A helical patch on the Rap1a immunity protein domain-containing protein from Hyphomicrobiales posed a problem of mixed chemistry. Its nonpolar side chains lay among acidic and basic ones, so a binder had to cover greasy surface while accommodating charges of both signs. The binder was a 118-residue nanobody, numbered here sequentially along the chain, as is the target. All structures and effects on binding were computed, and none was measured.

Target sequence: MLRCLAIAFTIAVAGPARAETVKIVGLGASTCDRFNKEIVGSPLIERDYFAWAQGFMSGALMRAPPGVDEGLDLSPPSVPLESQADFLRSFCAEKPDQDYMDAARALYHRLRGPKT

Starting nanobody and first baseline: EVQLVESGGGLVQPGGSLTLSCAASGFTFSSSVMAWYRQAPGKKRELVAAISSPSITDYMDSVKGRFTISRDNAKNSVYLQMNSLRAEDTAVYYCARRDGVFPIKLSWGQGTLVTVSS

This is the structural model for those sequences.
């Protein structure tokens, strides 16, 4: 009996990549409760939080898949920066146990508008 | 347009009490950070008290325990209860709204004069 050496090539089908926990750094890692407390007496601290939110949203837009959020304006006339600051304050007032990053992500979705 | 109208200033004796009011319009009041500032003659305008949307408060050290800031979102109003008044509390008091964060921008009322004198 002739033994044929069958080289079995195992095709490793890469399963879907597991979502990894992203470690958020800076002011976005603060709780909304901390944000609420820190901004009350200091416009400068609120400015720093807002700058973080803008950086986070800009990063999210830069990393969006092709065809997703294409042409999205993060500073539209219809939602001026004052209204964006109001949104972040309102989110954290209603959800003090969430992180400030969650408020920034919610603002990004608000700027995207309804999808359906 | 943003409008802030202060009232309740006047002449009061040392140890007396006064309540300042600020009627606000032209913006979403319930999400705003509101404040009282004061300016004595020849001095810079200084923060007296601030109140956030969820009613977290902050006070300058010299007024802690004597002054209370509060808000009524149903009336679009901010209040400053001033107790145990002292001569050094004499100033024009301004209601302020924190508007912009890039750049930092405050809207001001016209002011109301508080005089603490015998």
């Amino acid at each position: 009996m002739l033994r044929c050496l069958a080289i079995a090539f195992t095709i490793a089908v890469a399963g879907p990549a597991r979502a990894e926990t992203v470690k958020i750094v800076g002011l976005g890692a603060s709780t909304c409760d901390r944000f609420n407390k820190e901004i009350v007496g200091s416009p400068l601290i609120e400015r720093d939080y807002f700058a973080w939110a803008q950086g986070f949203m800009s990063g999210a837009l830069m990393r969006a898949p092709p065809g997703v959020d294409e042409g999205l304006d993060l500073s539209p006339p219809s939602v001026p920066l004052e209204s964006q600051a109001d949104f972040l304050r309102s989110f954290c007032a209603e959800k003090p146990d969430q992180d400030y990053m969650d408020a920034a992500r919610a603002l990004y979705h608000r700027l995207r508008g309804p999808k359906t | 347009e943003v409008q802030l109208v202060e009232s309740g200033g006047g002449l009061v004796q040392p140890g007396g009490s006064l309540t300042l009011s600020c009627a606000a319009s032209g913006f979403t009041f319930s999400s705003s950070v509101m404040a009282w500032y004061r300016q004595a003659p020849g001095k810079k305008r200084e923060l007296v008290a601030a109140i956030s949307s969820p009613s977290i408060t902050d006070y300058m050290d010299s007024v802690k325990g004597r002054f209370t800031i509060s808000r009524d979102n149903a009336k679009n109003s901010v209040y400053l209860q001033m107790n145990s008044l002292r001569a050094e509390d004499t100033a024009v008091y301004y209601c302020a709204r924190r508007d912009g964060v890039f750049p930092i921008k405050l809207s001001w009322g016209q002011g109301t004069l508080v005089t603490v004198s015998s």

## Variant 1: Arg98→Tyr

Binder Arg98, in CDR3, formed a salt bridge with target Glu46, lay against Pro43 and hydrogen-bonded to the backbone of Ile39 and Val40. Tyrosine seemed to leave predicted affinity far lower. No reliable complex was modelled, perhaps because the starting design depended on arginine's polar contacts.

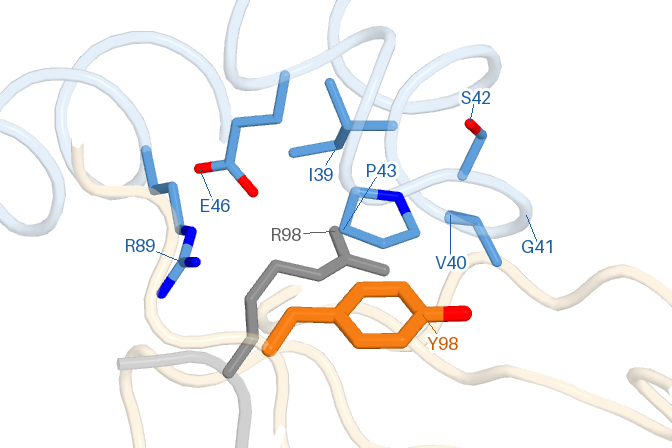
Arg98→Tyr, with the old side chain gray, the new one orange and target residues, including Ile39, Val40, Pro43 and Glu46, blue. Dashes in these pictures mark polar contacts in a single prediction; some don't hold up in repeat predictions, and the text doesn't count them.

## Variant 2: Arg97→Tyr/Val101→Ser

In CDR3, Arg97 paired with target Glu82, and Val101 touched target Glu46 and Phe50. Relative to the baseline, the double mutant was predicted to be a much poorer binder. It had no dependable docked structure. Losing either the charge pair or the nonpolar contact could have been responsible.

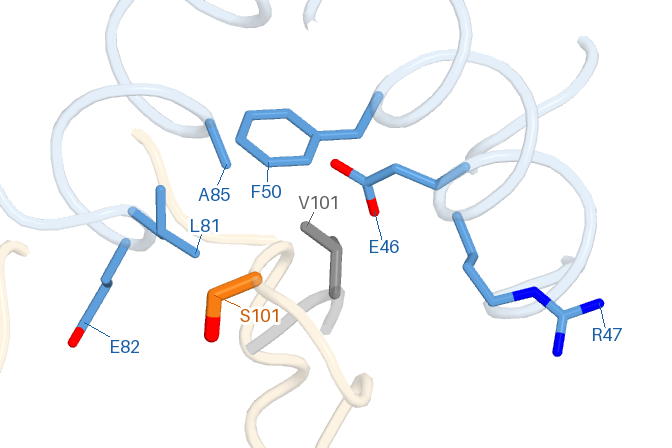
Val101→Ser near target Glu46, Arg47, Phe50 and Glu82.

## Variant 3: Pro103→Glu/Ile104→Pro

Pro103 of CDR3 had no consistent partner, whereas its neighbour Ile104 rested on target Pro43, Leu44 and Arg47. Upon mutation of both, the complex was predicted to form less readily. Glu103 found no steady contact, and Pro104 reached only target Arg47. Among other shifts, binder Arg98 lost its bonds to target Ile39 and Glu46. Proline may have covered less surface or reshaped the loop, though its effect was not isolated.

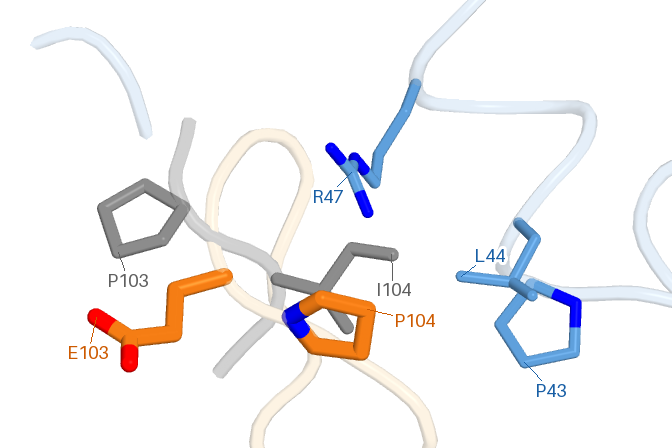
Pro103→Glu/Ile104→Pro near target Pro43, Leu44 and Arg47.

## Variant 4: Pro54→Leu/Asp58→Glu

In CDR2, Pro54 touched target Asn36 and Ala93, and Asp58 touched target Gly41. The pair of mutations appeared to help predicted binding and was carried into the baseline. Leu54 kept proline's partners, while the longer Glu58 also reached target Val40. Binder Val101 gained contact with target Pro43 and Arg47, including a backbone hydrogen bond to the latter. Binder Ser31 and Val33 left target Asp86 and Arg89, and the salt bridge from Arg97 to target Glu82 was lost. Better packing may have outweighed these losses, but neither mutation could be credited alone.

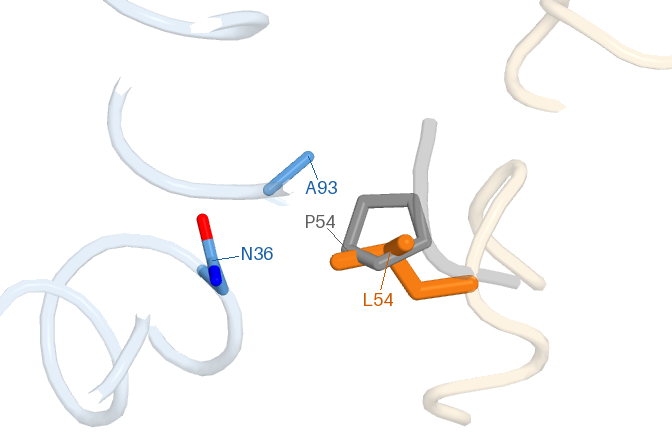
Pro54→Leu near target Asn36 and Ala93.

## Variant 5: Phe102→Asp

Phe102 of CDR3 nestled among target Arg47, Phe50, Leu81, Glu82 and Ala85, with a backbone hydrogen bond to Glu82. Aspartate seemed to leave computed affinity much lower. No credible binding mode emerged, plausibly because a small carboxylate had replaced a ring in a largely nonpolar pocket bordered by an acid.

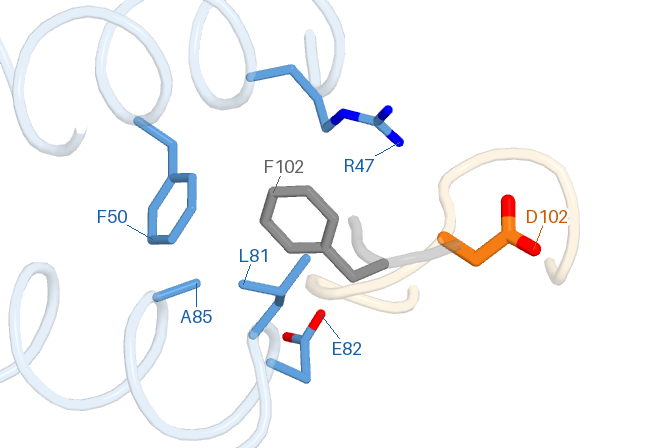
Phe102→Asp laid onto the earlier design's pose, near target Arg47, Phe50, Leu81 and Glu82.

## Variant 6: Ile104→Asp

Binder Ile104 covered target Pro43, Leu44 and Arg47. Compared with the baseline, aspartate made the nanobody a far poorer predicted binder. Asp104 held no lasting contact, despite the nearby arginine, and binder Val101 lost its hydrogen bond to target Arg47. The return of the salt bridge from Arg97 to target Glu82 did not compensate, suggesting that nonpolar coverage mattered more.

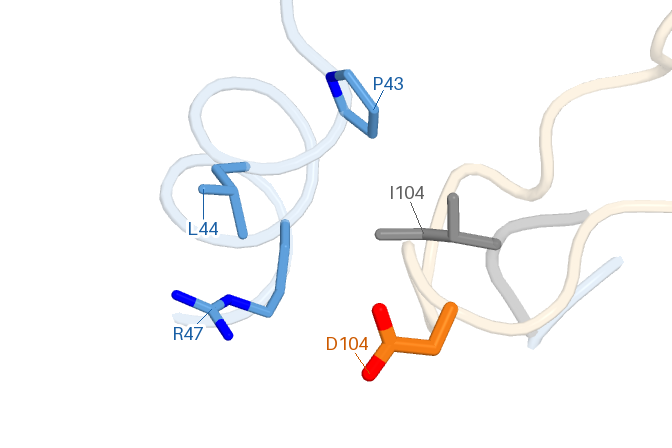
Ile104→Asp near target Pro43, Leu44 and Arg47.

## Variant 7: Ser52→Phe/Ile104→Leu

Ser52 of CDR2 sat against target Val40, and binder Ile104 against target Pro43, Leu44 and Arg47. With both mutations, the complex was expected to form much less readily. The nanobody could not be placed reliably. Phenylalanine may have crowded the interface, or leucine's different branching may have fitted badly.

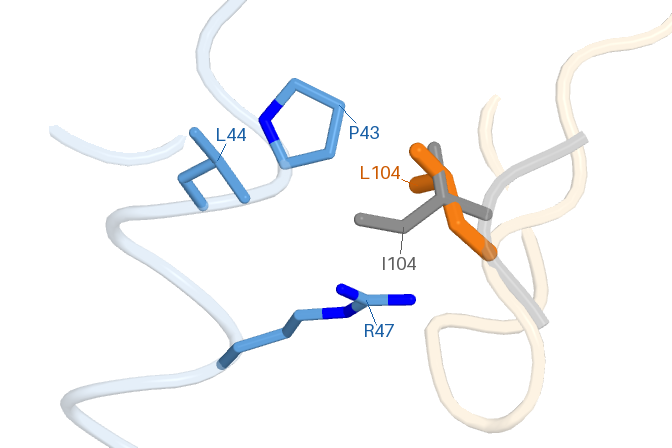
Ile104→Leu near target Pro43, Leu44 and Arg47.

## Variant 8: Ser52→Asn/Pro103→Leu

Binder Ser52 contacted target Val40, while Pro103 only grazed target Arg47. These mutations appeared to hurt predicted binding severely, and no trustworthy arrangement was found. Extra bulk in CDR2 or the loss of proline's constraint on CDR3 could have contributed.

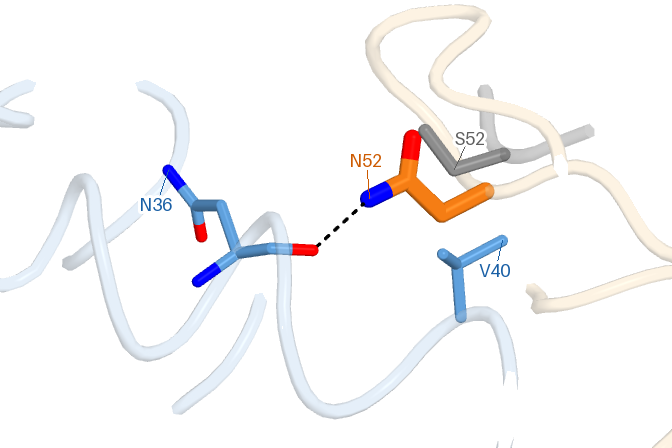
Ser52→Asn near target Asn36 and Val40.

## Variant 9: Val33→Met

Val33 of CDR1 scarcely reached target Val40. Methionine seemed to leave predicted affinity higher, and it joined Leu54 and Glu58 in the baseline. Met33 lay against both Ile39 and Val40 of the target, so its long, flexible side chain probably filled space that valine could not. Binder Ser52 and Glu58 eased away from target Val40 and Gly41, respectively. Binder Arg98 lost its hydrogen bond to target Ile39 and now sat near the like charge of target Arg89.

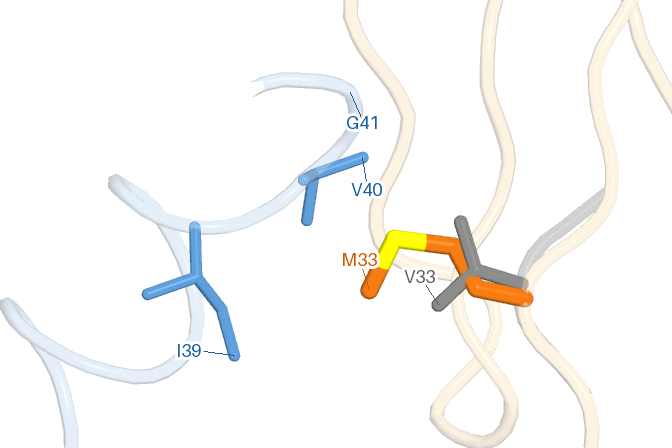
Val33→Met near target Ile39, Val40 and Gly41.

## Variant 10: Ile104→Gly

Binder Ile104 still leaned on target Pro43, Leu44 and Arg47. Against the new baseline, glycine gave a far weaker predicted binder. No convincing complex remained, probably because removing the side chain uncovered that patch and loosened the loop.

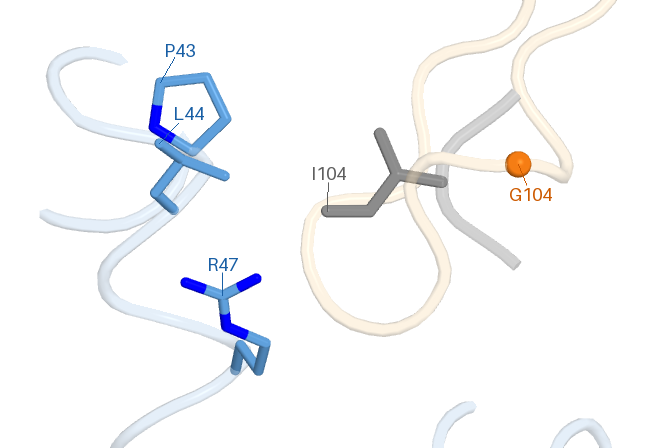
Ile104→Gly near target Pro43, Leu44 and Arg47.

## Variant 11: Arg98→His

Binder Arg98 touched target Pro43 and paired with Glu46, but lay close to target Arg89. Upon mutation to histidine, the complex was predicted to form about as readily, and the baseline kept arginine. His98 touched only target Gly41. Relief of charge repulsion may have offset the lost salt bridge.

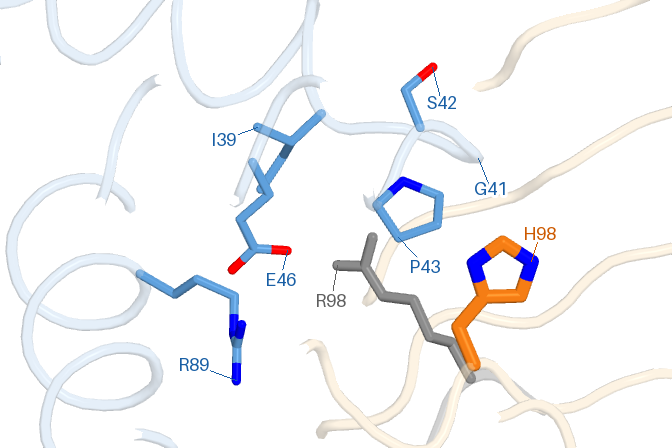
Arg98→His near target Gly41, Pro43, Glu46 and Arg89.

## Variant 12: Ser52→Arg/Val101→Leu

Binder Ser52 now just brushed target Val40. Binder Val101 contacted target Pro43, Glu46 and Arg47, with backbone hydrogen bonds to Arg47 and Glu82. The combination appeared to hurt modelled binding greatly. Leu101 retained valine's contacts, while Arg52 hydrogen-bonded to the backbone of target Arg89, bringing two positive charges together. Binder Met33, Leu54 and Ile56 lost target Ile39, Asn36 and Lys37, respectively. This suggested that arginine had displaced CDR1 and CDR2, although a cost from leucine could not be excluded.

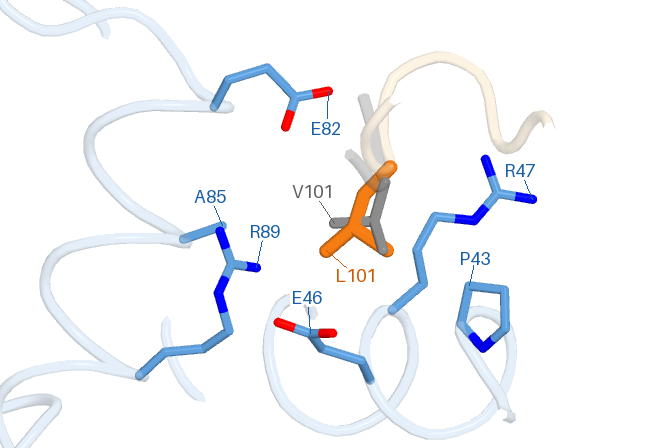
Val101→Leu near target Pro43, Glu46, Arg47 and Glu82.

## Variant 13: Phe102→Trp

Binder Phe102 occupied the pocket of target Arg47, Phe50, Leu81 and Ala85, its backbone bonded to Glu82. Tryptophan seemed to leave expected affinity far lower. It reached target Ala51 but gave up Ala85 and the Glu82 bond, and binder Val101 lost its hold on target Pro43 and Arg47. The larger ring probably fitted only by shifting the loop.

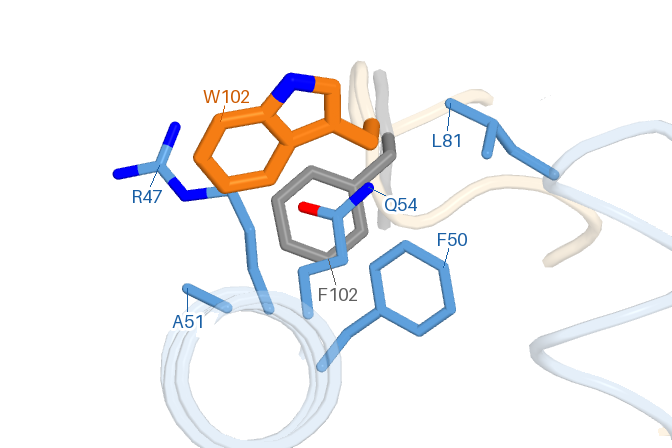
Phe102→Trp, with the old binder laid onto the new pose, near target Arg47, Phe50, Ala51 and Leu81.

## Variant 14: Arg98→Tyr

In this baseline, binder Arg98 met target Pro43 and Glu46, with target Arg89 nearby. Tyrosine made the nanobody a better predicted binder than the baseline and was carried forward. Tyr98 rested on target Gly41 and Pro43, plausibly adding ring packing while removing repulsion. The same mutation had fared very badly in Variant 1, before Met33, Leu54 and Glu58 were present. Arginine had since lost its hydrogen bonds to the target backbone and acquired a positive neighbour, which may have made it replaceable.

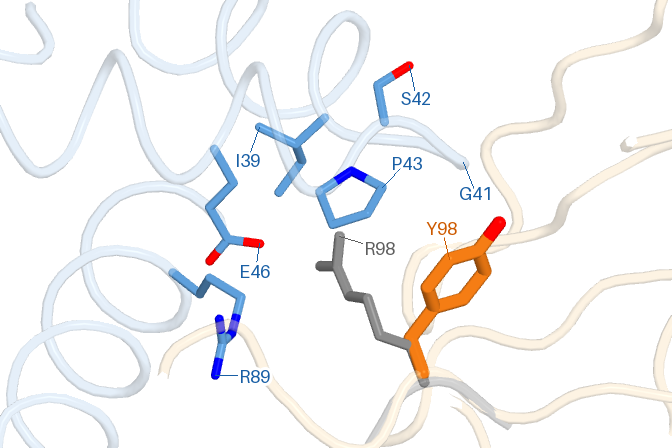
Arg98→Tyr near target Gly41, Pro43, Glu46 and Arg89.

## Variant 15: Ile104→Gly

With Tyr98 in place, binder Ile104 kept its contacts with target Pro43, Leu44 and Arg47. Upon mutation to glycine, the complex was predicted to form far less readily. Again no reliable structure resulted, suggesting that Tyr98 could not make up for isoleucine's packing.

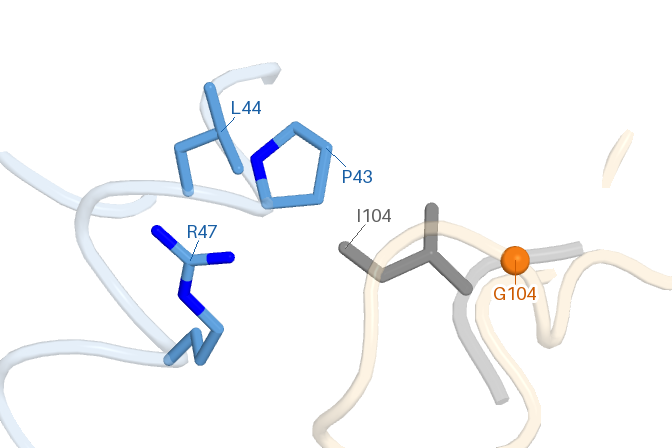
Ile104→Gly beside target Pro43, Leu44 and Arg47.

## Variant 16: Ala50→Leu

Ala50 of CDR2 lay against target Val40. Leucine appeared to hurt predicted binding badly. The variant had no well-defined placement, most likely because space suited to a methyl group could not take a branched chain.

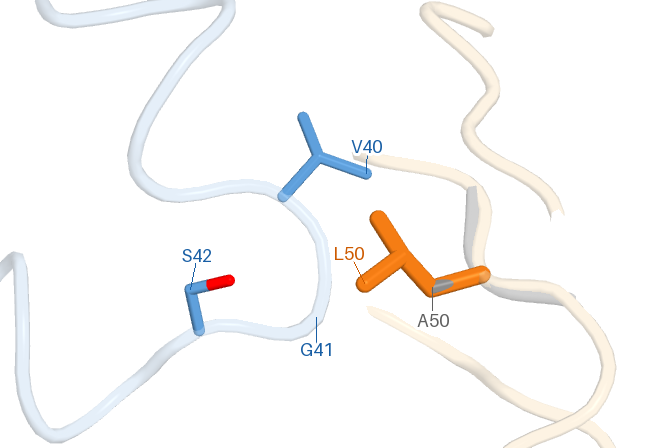
Ala50→Leu laid onto the earlier design's pose, near target Val40, Gly41 and Ser42.

## The resulting design

The best design carried Val33→Met/Pro54→Leu/Asp58→Glu/Arg98→Tyr. It was predicted to bind far better than the start, and its interface was modelled with confidence.

Final sequence: EVQLVESGGGLVQPGGSLTLSCAASGFTFSSSMMAWYRQAPGKKRELVAAISSLSITEYMDSVKGRFTISRDNAKNSVYLQMNSLRAEDTAVYYCARYDGVFPIKLSWGQGTLVTVSS

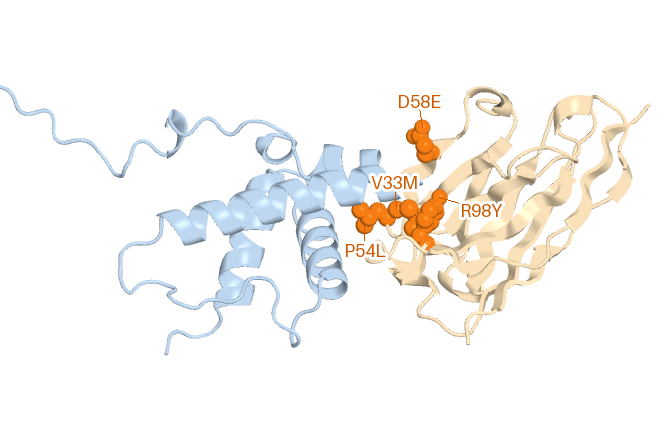
The whole final complex, with the target pale blue, the binder pale orange and the side chains that differ from the start as orange spheres.

The predictions favored closely fitted, mostly nonpolar contact in two areas. Around target Val40, they favored a long, flexible Met33 and a small Ala50 on the binder, supported by Ile56 and the jointly introduced Leu54 and Glu58. Framework Leu47 touched the adjoining target Gly41. In CDR3, they favored Phe102 in the pocket by target Phe50, with hydrophobic Val101 and Ile104 over target Pro43 and Arg47, and the loop's backbone hydrogen bonds intact. Tyrosine was preferred at binder position 98 only after the CDR1 and CDR2 mutations.

The changes to avoid in the binder were an acid or a larger ring at 102, an acid or the loss of the side chain at 104, and bulk at 50. Enlarging Ser52 also looked risky, although it was never tested alone. Overall, the predictions tolerated the loss of salt bridges where packing improved.